A nanobody against a DinB-like protein from Chloroflexota

The starting design is a nanobody that meets its target, a DinB-like domain-containing protein from Chloroflexota, mostly through its CDR3 loop, with help from CDR1. The structures are computed, and every outcome is a predicted shift in binding that has not been measured.

Target sequence: MKGIHMANEISIQEYLGDYVESLLNATANAVEDLTEEEMVFRPEGPNNSIGFDAWHIGRTADNLVHFAFERETPVWLQQGLHETWNLPKVDQGTGMTPEEAFALVFPAGSELAKYVHDVGEAIVPKIRSMTTDYLLEEMYIRPNGDLSKYQIIGQVIINHGNNHYGQINMMLTMMGKPGLGI

Starting nanobody, numbered sequentially along the chain: QVQLVESGGGSVQAGGSLRLSCAASGSISRFNVMAWFRQAPGKGREGVAVIAGFPKYRDAVKGRFTISQDNAKNTLYLQMNSLKPEDTAMYYCAAVNNMFLDGVLEQPEFYEYWGQGTQVTVSS

Predicted structure:
């Protein structure tokens, strides 16, 4: 039987999908009007740039749901963006030194925002259609150890992604922009 | 930019030994997965050995090859003993940071950084 549920029931799949969609849309909206120069803004010290954080949020969601879960080709590779933007094919930024991260150059915010939005369009329906048995399947994730897929979506995409989104908000206000709200 | 450079290849008779080295331009401790792949003429690249916390090997080389990493020397090694003609191939060093480990021995598409390769030729 298909995934019909009662109007007053709670669905973990819809909850996860809603929060992933919210993260990716908020990230895309936060950067969409930024110039290439603004995308490389970062606070003094070994801190991420706005472009790095937005790219990392999109890449992490894209890689986990597509490649890690199903060995499916990420949107990143389907669109050839590693070649178009001269950015890593596989690497999503985890563990990069400041020197490596600072060498990355990002496109204008409207272009990166389109990628992040396209990731949401691809993966959010997939998350909403996942069965409970599928969400309970475990896989080994470094450095966390064995996690179920629902924990990976919640901890690595949503929670970790919002940490990076908070960094973007702070950087926008440091640049004199209105920020993303309370 | 990360650069990986292999050395130590050459020609050897069956039963002999070689030690391959892979020097990195940056710190290799930055990578959580490092591997050796090989490619014989007309064939695809196949994983030989990987180190991702602990070593894993292709069945055909278990007991004969040893992968190791020396962070102080910034070098990955492949000690190859009891070499066979079937081991003749171009050998490549590869590296990546990857959150998941399934397929790291089987799929070259997991790796971001590659060396240029070093030739190993084993005559009977």

In CDR3, the binder's Met99, Phe100, Leu101 and Phe110 cover a largely hydrophobic target surface, formed by helical Leu64, Phe67, Ala68 and Val156 and strand residues Tyr140 and Ile141. The binder's Asn97, Glu112 and Tyr113 hydrogen-bond to the target loop running from Pro88 to Thr97. From CDR1, Arg30 reaches the target's Asp91 and Glu100, and Asn32 meets its Arg142.

Round one makes the binder replacement R30I, which the calculation strongly disfavors. Arg30 forms salt bridges with the target's Asp91 and Glu100 and rests against its Met96, whereas the variant has no reliable placement on the target. Isoleucine is shorter and uncharged, so losing the charge pairing is the likely cause.

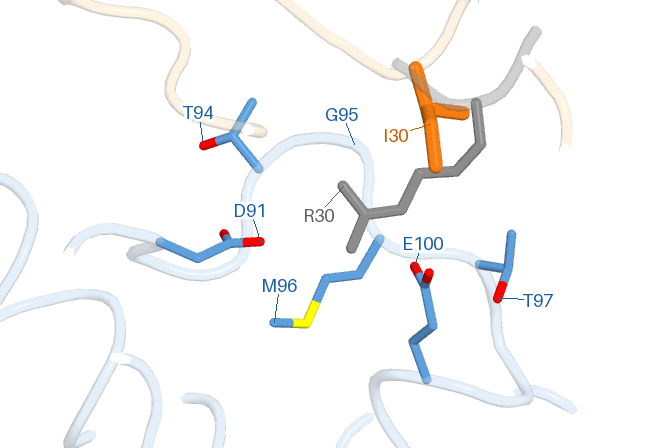
R30I near the target's Asp91, Met96 and Glu100, with the old side chain gray, the new one orange and target residues blue. In every panel, a dashed line is a polar contact in that particular model; only those that persist from model to model count as bonds in the text.

Round two combines R30L with E112W and is also heavily disfavored. Besides removing the arginine, it takes away Glu112, which hydrogen-bonds to the backbone of the target's Lys89, Val90 and Asp91. Tryptophan cannot accept such bonds as a carboxylate does. No dependable binding mode emerges, though the loss of arginine alone might account for that.

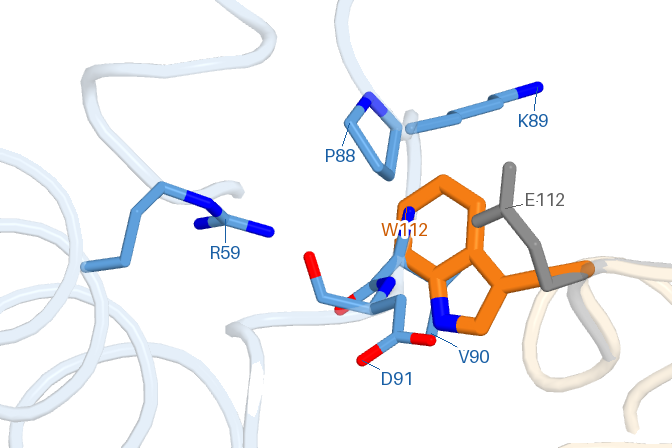
E112W, overlaid on the earlier pose, with the target's Pro88, Lys89, Val90 and Asp91.

F110S, Y111F and E112H come together in round three, and the calculation disfavors them by a wide margin. Serine removes the ring lying against the target's Phe67, histidine displaces the loop-binding carboxylate, and phenylalanine drops the hydroxyl of a tyrosine that only grazes the target's Val90. The complex becomes uncertain, and the blame cannot be divided.

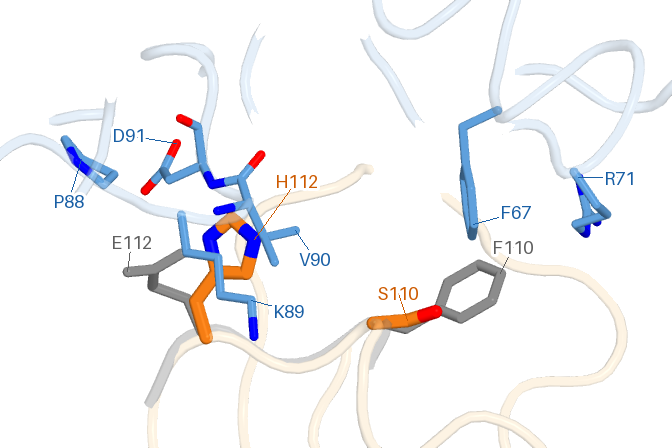
E112H and F110S, overlaid on the earlier pose, with the target's Phe67, Arg71 and Pro88 to Asp91.

In round four, E109T with Y111L is strongly disfavored. Both original CDR3 residues merely brush the target's Val90, yet the variant cannot be placed with confidence. Direct contacts do not explain so large a loss.

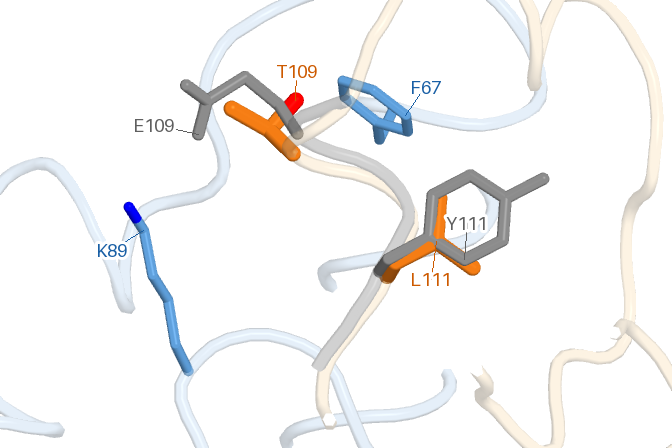
E109T and Y111L with the target's Phe67 and Lys89.

Round five tries Y111E alone, and the calculation plainly disfavors it, again without a trustworthy pose. Since Tyr111 hardly reaches the target, it may instead support the shape of CDR3, a job that a flexible, charged glutamate would do poorly.

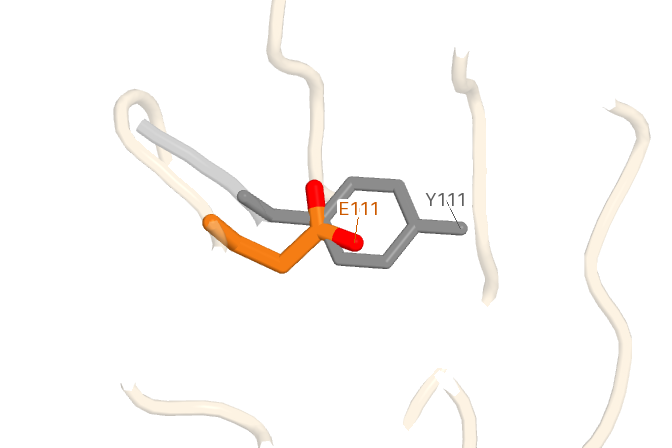
Y111E, with no target residue close enough to be drawn.

The replacements of round six, F100S, D102T and F110M, are sharply disfavored. Phe100 nestles against the target's Leu64, Phe67, Ala68 and Ile141, Phe110 adds cover on Phe67, and the backbone of Asp102 bonds to the target's Arg71. The new arrangement is unresolved. Removing both rings from a hydrophobic patch is a plausible cause, though the effect of threonine cannot be separated.

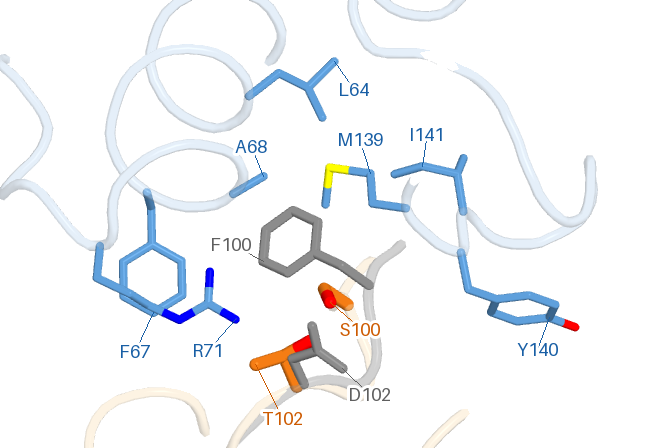
F100S and D102T, overlaid on the earlier pose, with the target's Leu64, Phe67, Ala68, Arg71 and Ile141.

Round seven makes E109D, which is neither favored nor disfavored. The shorter side chain keeps the negative charge and the same glancing contact with the target's Val90. The starting design remains the running best.

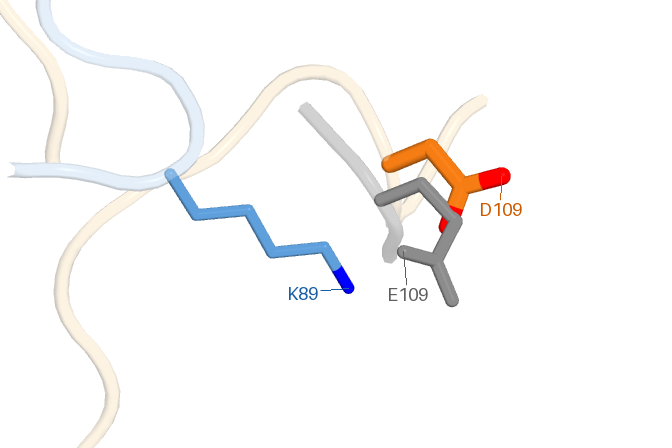
E109D with the target's Lys89.

With N32Y, F100L and L101Y, round eight is strongly disfavored by the calculation. Before the change, Asn32 lies against the target's Arg142 with a backbone hydrogen bond, Phe100 covers the helical patch, and Leu101 leans on the target's Tyr140. Afterward no convincing pose is found. The tyrosines may crowd the interface, or leucine may cover too little of it.

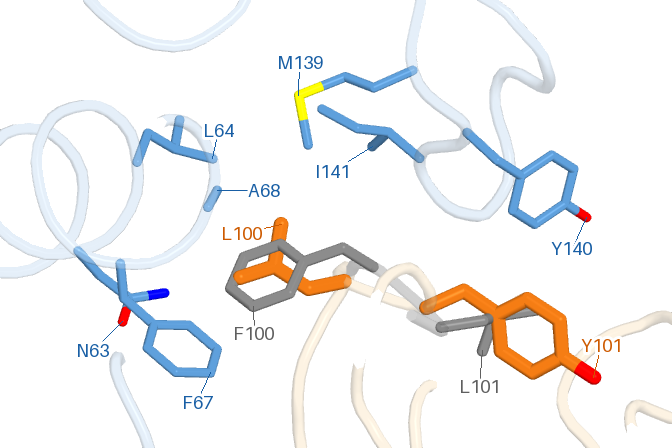
F100L and L101Y with the target's Leu64, Phe67, Ala68, Tyr140 and Ile141.

Round nine brings Q107F, and the calculation is indifferent. Glutamine only skims the target's Phe67 and Arg71, while phenylalanine settles against both. Added contact does not always improve predicted binding, and this replacement is not kept.

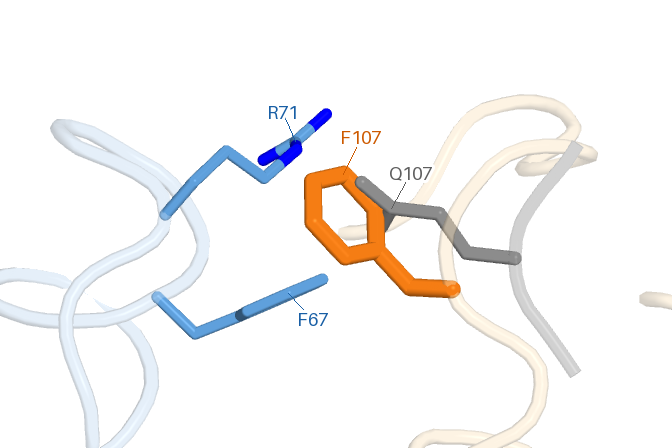
Q107F with the target's Phe67 and Arg71.

Round ten pairs M99I with F100W, and the calculation clearly favors the pair. Isoleucine keeps methionine's contact with the target's Ile141 and its backbone hydrogen bond to Arg142, while trading Val156 for Leu64 and Thr94. Tryptophan still covers the target's Leu64, Phe67 and Ala68, gives up Ile141, and extends to Asn63 and Met139. A branched side chain beside a broader ring probably fits this surface more snugly. Neither can be credited separately, and both enter the running best.

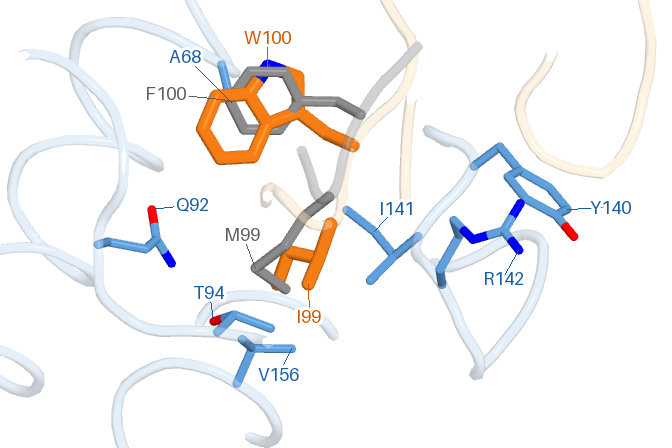
F100W and M99I with the target's Ala68, Thr94, Ile141, Arg142 and Val156.

In round eleven, N32S, N98V and Q107M are plainly favored. Serine stays against the target's Arg142 and restores a backbone hydrogen bond that Asn32 lacks in the running best. Valine just reaches the target's Val90, where Asn98 makes no lasting contact. Methionine lies along the target's Arg71 but gives up the hydrogen bond that Gln107 has by now formed there. Elsewhere, the binder's Trp100 leaves Leu64, and its Asp102 loses the bond to Arg71. This mix of gains and losses points to no single cause, and all three replacements are carried forward.

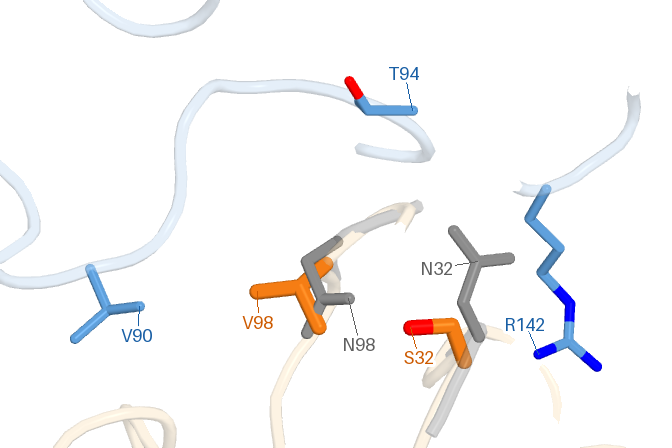
N32S and N98V with the target's Val90, Thr94 and Arg142.

D102Y, in round twelve, is heavily disfavored. Asp102 now sits against the target's Met139, and with tyrosine the model finds no secure fit. The ring may be too bulky here, or the aspartate may help the CDR3 loop hold its shape.

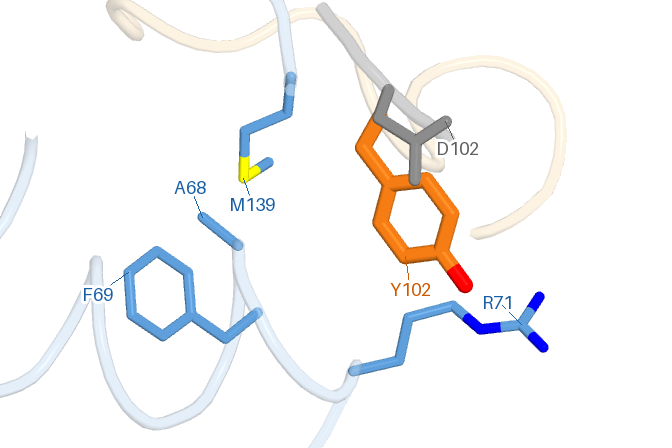
D102Y with the target's Ala68, Phe69, Arg71 and Met139.

Round thirteen returns three positions to their starting residues with S32N, I99M and W100F, and the calculation strongly disfavors it. Asparagine makes the same contacts with the target's Arg142 as serine. Methionine exchanges the target's Leu64 for Val156, phenylalanine loses Asn63, and the binder's Met107 picks up Phe67. These shifts look small for such a loss, but together with round ten they suggest that the Ile99 and Trp100 pairing matters. Ser32 may contribute too.

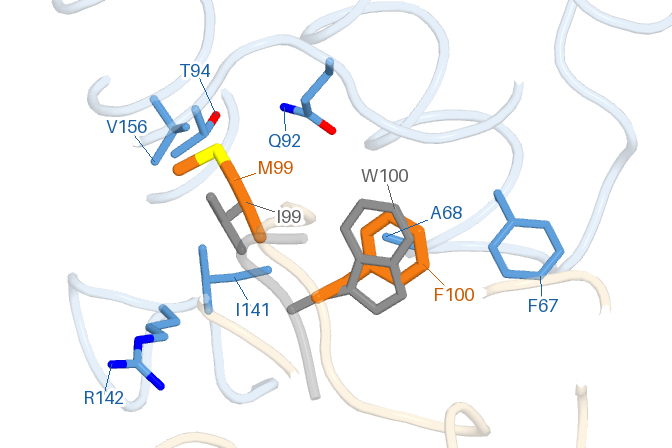
I99M and W100F with the target's Phe67, Ala68, Thr94, Ile141 and Val156.

Round fourteen makes F54K in CDR2, which is clearly favored and joins the running best. Neither residue makes a sustained contact with the target, but the binder's Glu106 gains a salt bridge with the target's Arg71. The benefit appears indirect, perhaps through a shift in how CDR3 sits, and the contacts do not show how it arises.

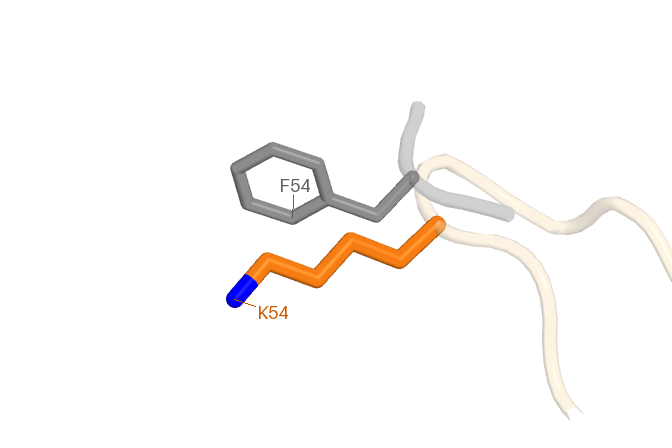
F54K, with no target residue near enough to be drawn.

I99N and G103W, in round fifteen, are disfavored by a large margin. Asparagine keeps the backbone bond to the target's Arg142 and the contact with Ile141, but loses Leu64 and Thr94. Tryptophan rests on the target's Arg71, which glycine scarcely reaches. The binder's Leu101 gains a backbone bond with Tyr140, while its Glu109 loses contact with Phe67. A polar amide probably suits the hydrophobic site poorly, though replacing a flexible glycine could also strain the loop.

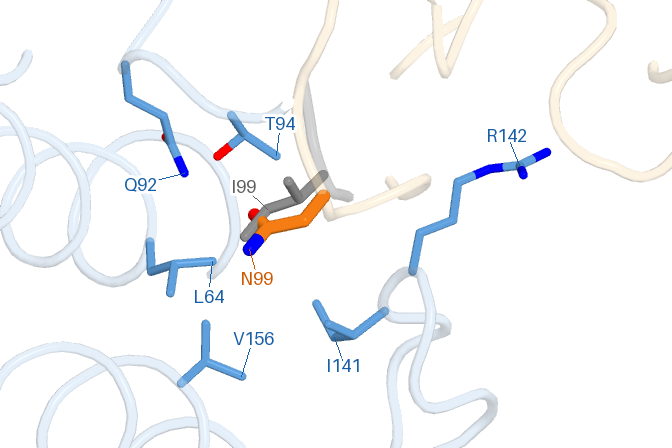
I99N with the target's Leu64, Thr94, Ile141, Arg142 and Val156.

Round sixteen tries L101F, and the calculation has no real preference. Phenylalanine keeps leucine's contact with the target's Tyr140 and adds Arg142, to which the binder's Asn97 and the backbone of Val98 also form new hydrogen bonds. The extra contacts bring no predicted gain, so leucine stays.

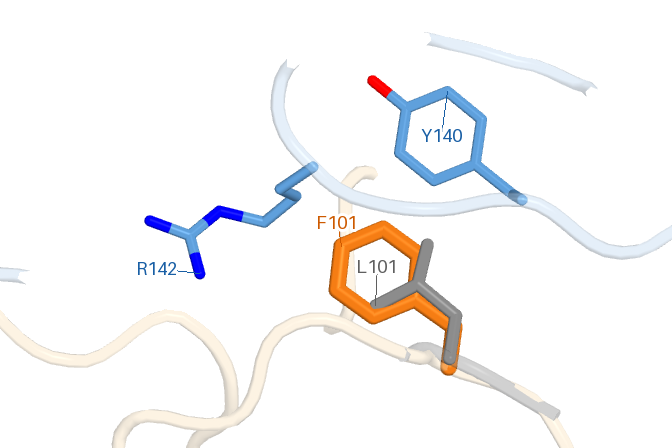
L101F with the target's Tyr140 and Arg142.

The best design overall is the one from round fourteen, carrying N32S, F54K, N98V, M99I, F100W and Q107M. The calculation strongly favors it over the start and models its interface with confidence.

Final sequence: QVQLVESGGGSVQAGGSLRLSCAASGSISRFSVMAWFRQAPGKGREGVAVIAGKPKYRDAVKGRFTISQDNAKNTLYLQMNSLKPEDTAMYYCAAVNVIWLDGVLEMPEFYEYWGQGTQVTVSS

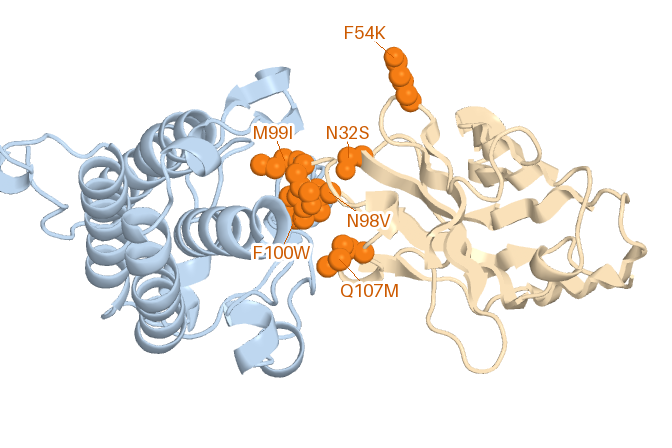
The final complex, with the target pale blue, the binder pale orange and side chains that differ from the start as orange spheres.

Against this target, the predictions favor a hydrophobic CDR3 center flanked by polar anchors. The center has isoleucine at binder position 99, against the target's Leu64, Thr94 and Ile141, and tryptophan at 100, against Asn63, Phe67 and Ala68. Leucine or phenylalanine serves at 101, beside the target's Tyr140, and the binder's Phe110 helps cover Phe67. The anchors are the binder's Arg30, paired with the target's Glu100, its Glu106, paired with Arg71, and its Glu112, holding the backbone of Lys89 to Asp91. Of these, only Arg30 is tested alone.

The predictions also favor keeping Asp102 and Tyr111, having lysine at 54, and taking Ser32, Val98 and Met107 as a set. They count against a hydrophobic residue in place of Arg30, tyrosine at 102 and glutamate at 111. With less certainty, because these changes come in combinations, they also count against polar residues at 99 or 100 and against giving up Phe110 or Glu112.